# Reading a nanobody interface on a GNAT acetyltransferase

The target is an acetyltransferase (GNAT) domain-containing protein from Bacillaceae. Its site combines a loop, the flanking helices and a nearby patch of strand and loop residues. Our binder is a 126-residue nanobody. All structures and binding outcomes here are computed, and none has been tested experimentally.

Target sequence: MSSWEKDGFTLSTEKEYLDSNVIHHFLSVESYWAKGISREKVKKSIEKSSICFGMYEGNPAKGEAKQIGFVRAVTDFVRFAWIMDVFVLPEYRGRGLSKWMMETMIGDSELKEVRKMMLCTYDAHGLYEQYGFQTLDDPEIFMERKV

Starting binder: EVQLVESGGGLVQAGGSLRLFCAASGFTLEDYIAAWLRQAPGKRREWVADIISDGYSLYADSVKDRFTISRDNAKNTVSLQMNSLKPEDTAIYFCARAEYVDNFLPPNSDKQYDYWGQGTQVTVSS

The predicted pose of the binder on its target:
């Protein structure tokens, strides 16, 4: 469990602080990448993610916090991390909070040891390039199976 | 067997109204994204509107304020009320479903939907 504070905001890896209603509403209703996802699937994805970062206005350890951002990673902390469900609520954008969340996640003591971090994006390539992400050099080595 | 069957298409004058229906069988429509897409002659299929399980609806900019999507859970149907119709609304209208959006596919991709109806023709004369 790790926590960081900046300008009245808190970033925490404690899953007990996560507000599943905020996360579900954003993913299911607002996001282009998880539209229509059920509450049950959101809860399962949080449970099975190796690490989740919640961003809060206030301090969730004191019970006086509103969740305003989120990111989760599926990882073994050794070979790779799949970064998913990155968001900051629209009314909190434009304040450097996404940058703070991404820099904190990338610099996390366990995550920074992986050989490769991966994510998907349709429209935020320029954003993620600022943190060293790029399109795949060798996309042909990746294979998919539809289930 | 999962099926989607559209109805309610036809010929209508510009400025008129039409209501499309989509009847779902073999599954509970409320548990899915239900969407309307359309394909005009010589054009790519375009997304028109959808409604998710929680009842939220979204619309393409070209139909916003003129079209209304609604779902009737008791009848297991989704409908599209089309008002103030224009000749550019002329298309085959399709009903489709998705469980939820797959982020490994483009958001506008036809591959997002696992089942489609056969379509119903809407023709708007000037």
């Amino acid at each position: 469990m790790s926590s960081w504070e900046k300008d009245g905001f808190t970033l925490s890896t404690e899953k007990e602080y996560l507000d599943s209603n905020v996360i579900h509403h954003f993913l299911s209703v607002e996001s282009y990448w998880a539209k229509g996802i059920s509450r049950e699937k959101v809860k399962k994805s949080i449970e099975k993610s190796s690490i989740c970062f919640g961003m809060y206005e206030g301090n969730p350890a004191k019970g006086e916090a509103k969740q305003i951002g989120f990111v989760r990673a599926v990882t073994d902390f050794v070979r790779f991390a799949w970064i998913m469900d990155v968001f900051v609520l629209p009314e909190y954008r434009g304040r450097g909070l996404s940058k703070w969340m991404m820099e904190t996640m990338i610099g996390d003591s366990e995550l920074k040891e992986v050989r490769k971090m991966m994510l998907c994006t349709y429209d935020a390539h320029g954003l993620y390039e600022q943190y060293g992400f790029q399109t795949l050099d060798d996309p042909e080595i990746f294979m998919e199976r539809k289930v | 067997e999962v099926q989607l069957v559209e109805s309610g298409g036809g010929l209508v004058q510009a400025g008129g109204s039409l209501r499309l229906f989509c009847a779902a069988s073999g599954f509970t429509l409320e548990d899915y994204i239900a969407a309307w897409l359309r394909q005009a002659p010589g054009k790519r299929r375009e997304w028109v509107a959808d409604i998710i399980s929680d009842g939220y609806s979204l619309y393409a900019d070209s139909v916003k304020d003129r079209f209304t999507i609604s779902r009737d859970n008791a009848k297991n149907t989704v409908s599209l009320q089309m008002n103030s119709l224009k000749p550019e609304d002329t298309a085959i209208y399709f009903c489709a479903r998705a469980e939820y959006v797959d982020n490994f596919l483009p958001p506008n991709s036809d591959k997002q939907y696992d089942y489609w109806g056969q379509g119903t023709q809407v023709t708007v004369s000037s």

Numbering runs sequentially along each chain, without an antibody scheme. Target residues are always marked as such; the rest belong to the binder, whose binding loops are CDR1, CDR2 and CDR3. Each trial edits the baseline, the best design so far.

## Trial 1: I to M at position 33, P to E at position 107

Does this pair cost us anything in binding? Yes, predicted binding falls sharply, so the baseline stays.

I33 in CDR1 rests against target K35 and G36, and P107 in CDR3 against target Y32 and Y122. The variant has no reliable modeled placement. Charged glutamate may suit those aromatic rings poorly, but either edit could be responsible.

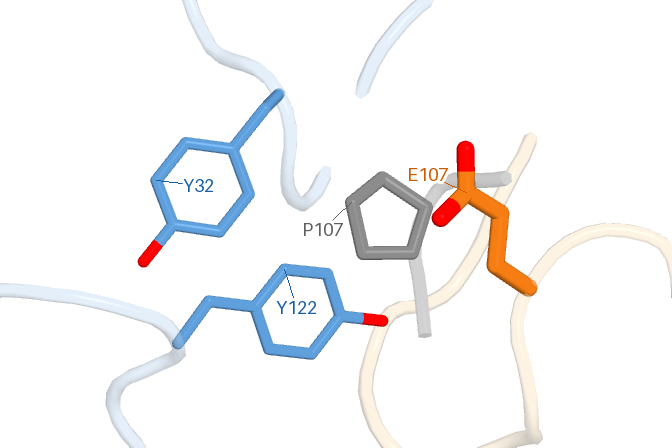
P to E at position 107 beside target Y32 and Y122, with the old side chain gray, the new one orange and the target's residues blue. Dashes in these pictures mark polar contacts in a single prediction; the discussion ignores those that don't recur across predictions.

## Trial 2: D to E at position 54, L to Q at 58, Y to E at 100, V to G at 101

Do these edits help or harm binding? They help greatly in the prediction, and all four enter the baseline.

In CDR2, position 54 trades a salt bridge with target R39 for hydrogen bonds to target H24 and S28. Where L58 only grazes target K35, Q58 hydrogen-bonds to it and to the backbone of target V29.

In CDR3, E100 loses tyrosine's contact with target G36, keeps target I37 and forms a salt bridge with target K41. G101 gives up valine's packing but keeps its backbone hydrogen bond to target K35, while D102 and N103 gain backbone bonds to target W33. Glycine may let the two loops pair more closely, though its effect is not isolated.

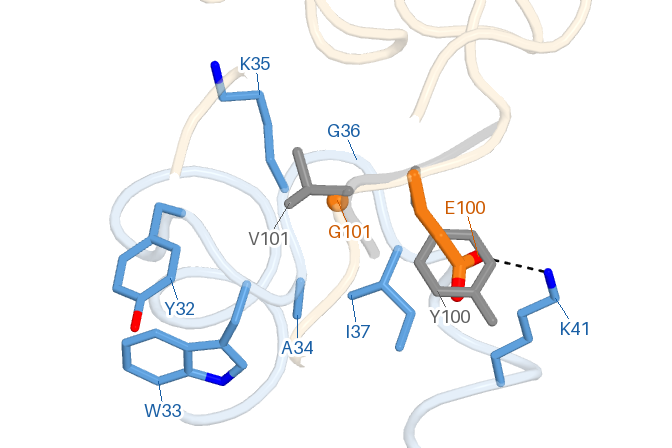
Y to E at position 100 and V to G at 101, near target W33, K35, I37 and K41.

## Trial 3: I to Q at position 33, E to L at 99, G to Y at 101, N to F at 103

What does this set do to binding? It severely weakens predicted binding, and we keep the baseline.

No dependable complex emerges. Leucine cannot reproduce the salt bridge from E99 to target K41, and glutamine puts a polar group where I33 meets target K35. The two new rings might also crowd the backbone pairing with target W33 and K35.

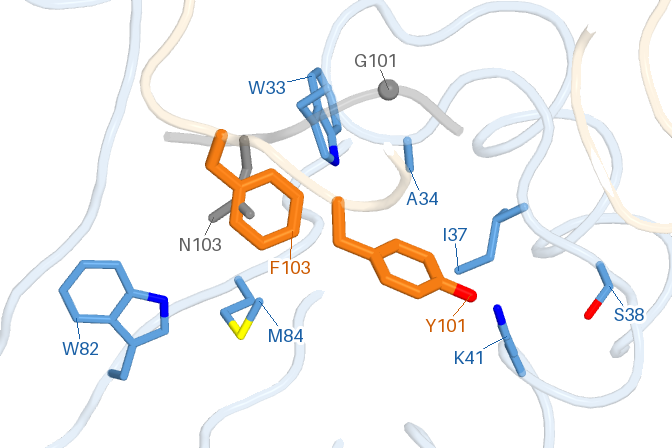
N to F at position 103 and G to Y at 101, near target W33, I37, W82 and M84.

## Trial 4: E to D at position 54, E to Y at position 100

Would we regret ordering this pair? No, predicted binding improves, and both edits carry forward.

The shorter D54 loses the hydrogen bonds to target H24 and S28. Y100 gives up a salt bridge but lies across target G36, I37 and K41. That broader packing plausibly outweighs the lost bonds, which include the one from D102 to target W33.

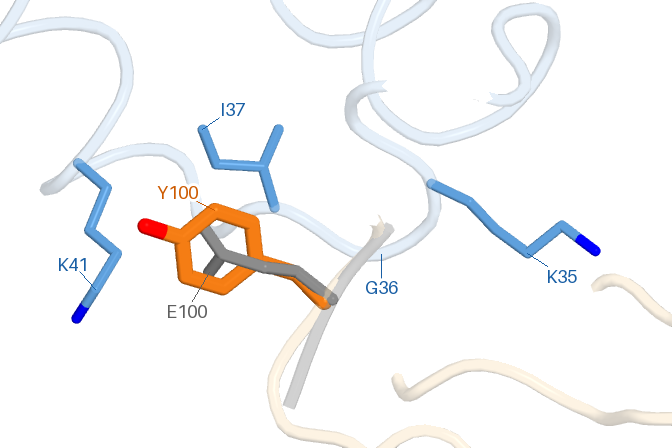
E to Y at position 100, with target G36, I37 and K41.

## Trial 5: D to Q at position 50, E to Y at position 99

Tighter or looser after these edits? Much looser, by prediction, so neither is kept.

D50 in CDR2 and E99 in CDR3 form salt bridges with target K35 and K41, respectively. Both replacements are neutral, which may explain why the variant finds no convincing position on the target.

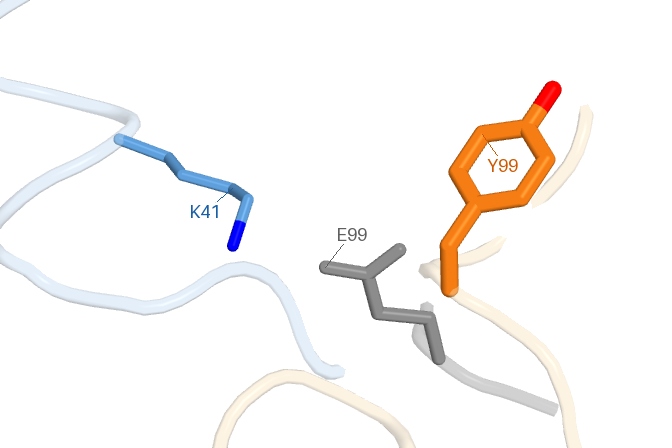
E to Y at position 99, beside target K41.

## Trial 6: Q to F at position 58, N to E at position 103

What is the verdict: tighter, looser or the same? Predicted binding is tighter, and this becomes the baseline.

F58 exchanges a hydrogen bond to target K35 for packing against target V29 and K35; a ring can suit both valine and lysine's hydrocarbon stem. E103 retains asparagine's backbone bond and packing with target W33, while N108 loses a hydrogen bond to target K35. The contacts suggest F58 contributes, but the edits are not tested separately.

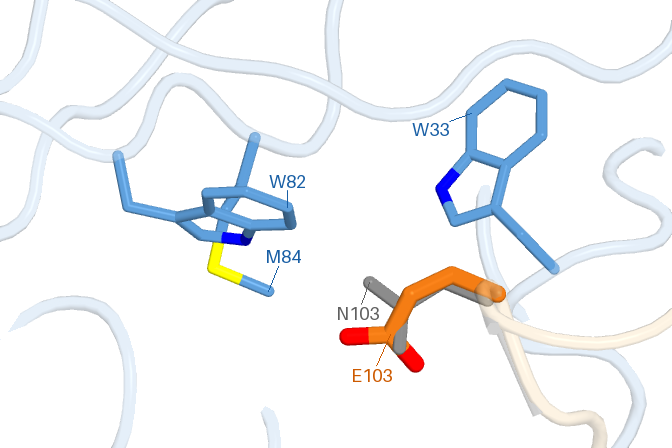
N to E at position 103, with target W33, W82 and M84.

## Trial 7: Y to R at position 100, N to I at position 108

Is there a price for these CDR3 edits? Yes, a large loss of predicted binding, and the baseline stands.

The variant cannot be placed with confidence. N108 only brushes target K35, so suspicion falls more on arginine, which replaces a well-packed ring with a positive charge near target K41.

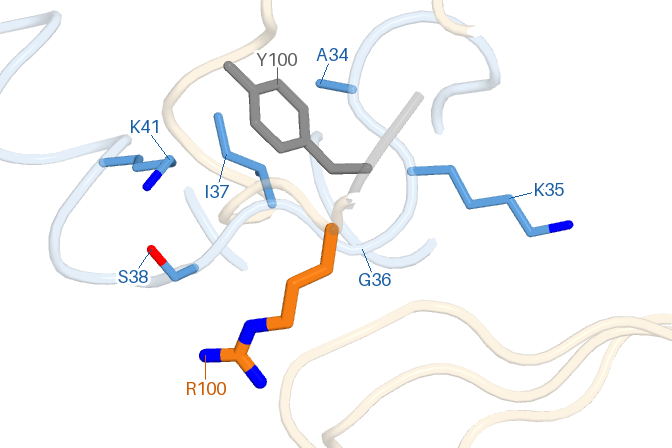
Y to R at position 100, overlaid on the baseline pose near target G36, I37 and K41.

## Trial 8: F to Y at position 58, Y to A at 100, L to D at 105, N to T at 108

Does this combination help or harm? It harms predicted binding greatly and is set aside.

Y58 hydrogen-bonds to the backbone of target V29 instead of packing against that residue, and A100 no longer reaches target K41. Positions 105 and 108 make little contact before or after. G101 and E103 lose their backbone bonds, and new contacts from E103 to target W82 and C120 apparently fail to compensate.

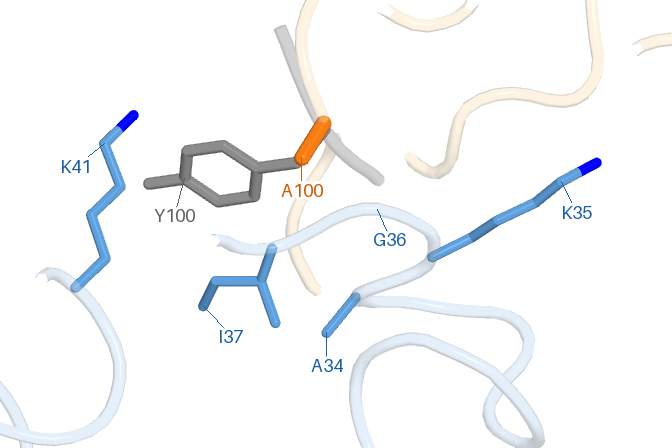
Y to A at position 100, with target G36, I37 and K41.

## Trial 9: D to S at position 50, E to D at position 103

What happens to binding with these shorter side chains? It is predicted to weaken drastically, leaving the baseline in place.

Serine cannot supply the salt bridge to target K35, and aspartate may fit target W33 less well than glutamate. Without a trustworthy pose, both explanations remain inferences.

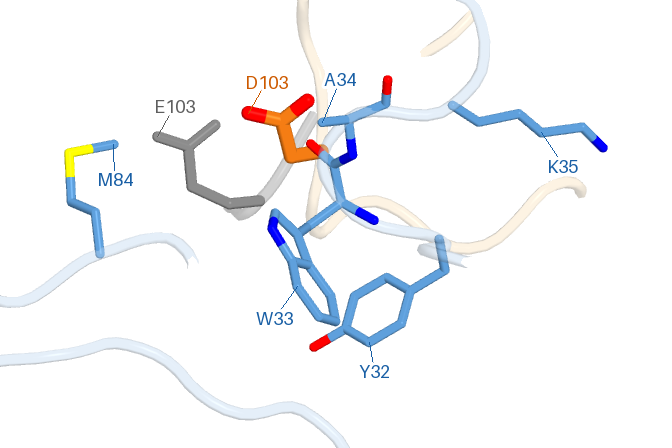
E to D at position 103, overlaid on the baseline pose near target W33 and M84.

## Trial 10: P to V at position 107, N to V at position 108

Would we regret ordering two valines here? Probably, since predicted binding is far worse. Neither is kept.

The bound arrangement becomes uncertain. N108 has little contact to lose, but P107 sits against target Y32 and Y122, and its ring may also hold CDR3 in a shape valine cannot maintain.

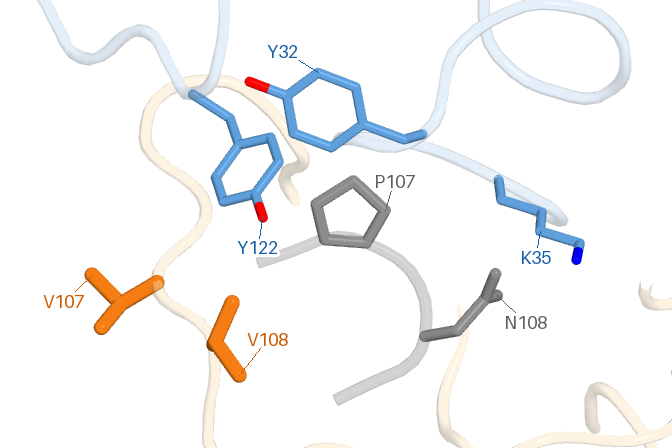
P to V at position 107 and N to V at 108, overlaid on the baseline pose near target Y32, K35 and Y122.

## Trial 11: I to Q at position 33, E to K at position 103

Tighter or looser with this pair? Far looser in the model, so the baseline holds.

Q33 keeps only a trace of isoleucine's contact with target K35. K103 still lies against target W33 and reaches target C120, but loses the backbone bond to that tryptophan. Both edits appear to loosen the hold on the same target loop.

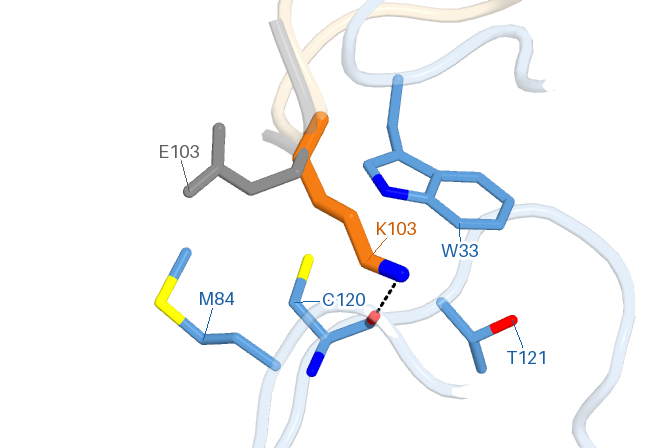
E to K at position 103, with target W33, M84 and C120.

## Trial 12: Y to L at position 100, E to Y at position 103

Is binding tighter, looser or the same? Looser, the prediction says, and we retain the baseline.

Y103 preserves the contacts with target W33 and adds packing and hydrogen bonds around target W82, I83, M84 and C120. L100, however, keeps only target I37, losing target G36 and K41. That loss may outweigh the gains, so a richer set of contacts need not mean a better design.

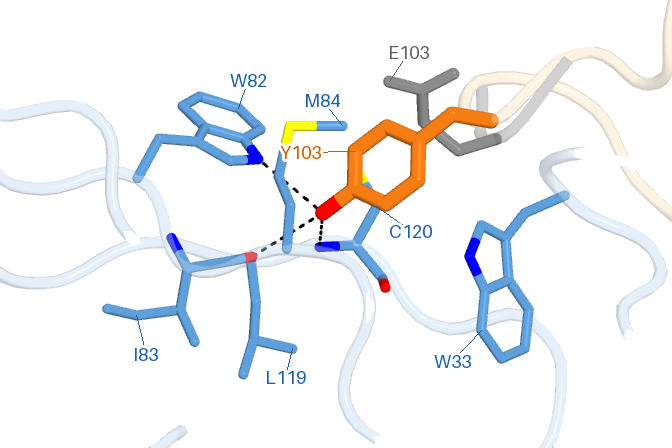
E to Y at position 103, with target W33, W82, M84 and C120.

## Trial 13: D to Y at position 102, L to I at position 105

Do these CDR3 edits cost anything? Yes, predicted binding drops, and both are discarded.

Neither position does more than skim target Y32 or W33, before or after. Neighboring E103 loses its backbone bond to target W33, suggesting an indirect effect through loop shape.

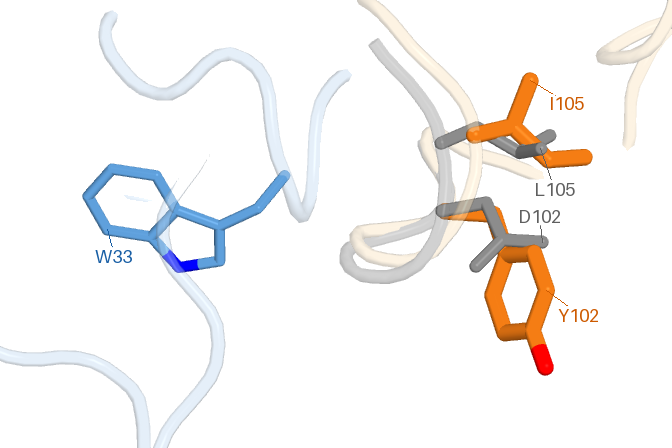
D to Y at position 102 and L to I at 105, near target W33.

## Trial 14: I to Y at position 52, Y to L at position 56

Do these CDR2 edits help or harm? They do heavy harm to predicted binding, and the baseline is unchanged.

I52 nestles against target V29, K35 and G36, and Y56 against target H25 and V29. The variant lacks a credible pose; tyrosine may overfill the first spot while leucine underfills the second.

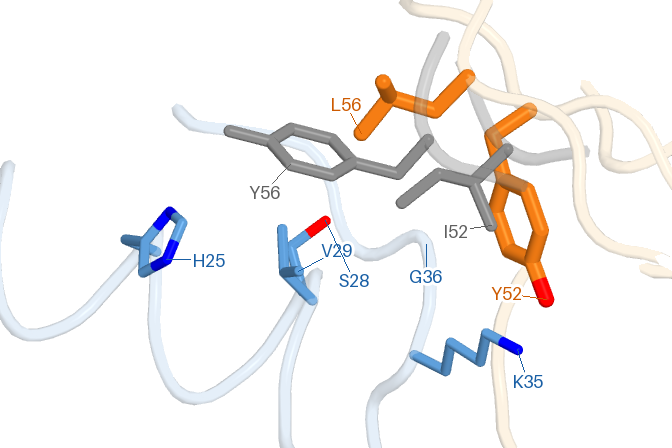
I to Y at position 52 and Y to L at 56, near target H25, V29, K35 and G36.

## Trial 15: D to H at position 54, Y to L at 100, F to I at 104, P to I at 107

What do these four do to binding? They weaken it greatly in the prediction, and none carries forward.

D54 is peripheral, but the other edits remove packed rings, including that of F104 against target W82 and C120. Branched side chains may match these surfaces poorly, though the modeled complex is too uncertain to say.

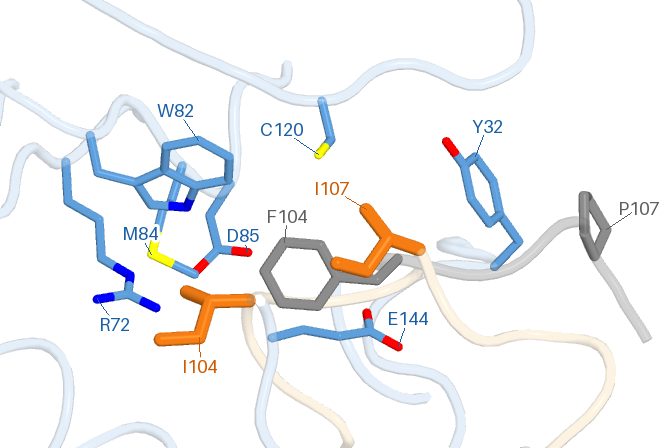
F to I at position 104 and P to I at 107, overlaid on the baseline pose near target Y32, W82 and C120.

## What this target wants from a binder

The best design comes from trial 6 and is predicted to bind far better than the start, with a confidently modeled interface. Its net edits are L to F at position 58, V to G at position 101 and N to E at position 103.

Final binder: EVQLVESGGGLVQAGGSLRLFCAASGFTLEDYIAAWLRQAPGKRREWVADIISDGYSFYADSVKDRFTISRDNAKNTVSLQMNSLKPEDTAIYFCARAEYGDEFLPPNSDKQYDYWGQGTQVTVSS

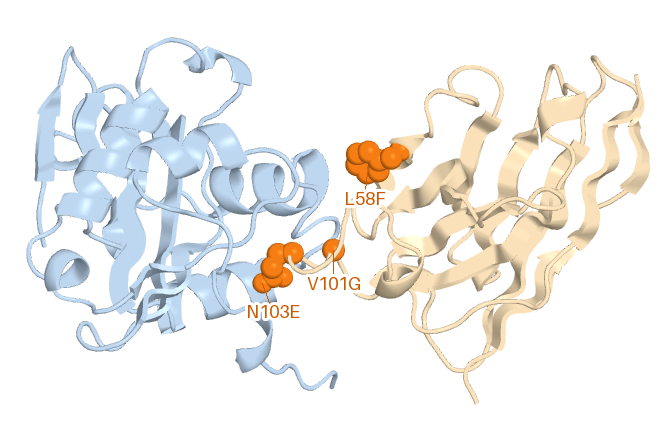
The final complex, with the target pale blue, the binder pale orange and side chains that differ from the start as orange spheres.

Because the edits come in groups, advice on single positions is inferred. The predictions favor acidic D50 and E99 opposite target K35 and K41, with hydrophobic or aromatic I33, I52, Y56 and F58 around target V29 and K35. In CDR3 they favor rings: Y100 across target G36, I37 and K41, F104 against target W82 and C120, and P106 and P107 at target Y122. They also favor a small G101 and an E103 whose backbones pair with target K35 and W33.

The predictions argue against neutralizing the salt bridges, placing positive charge at 100 or 103, replacing the packed rings, or trading backbone pairing for extra contacts elsewhere.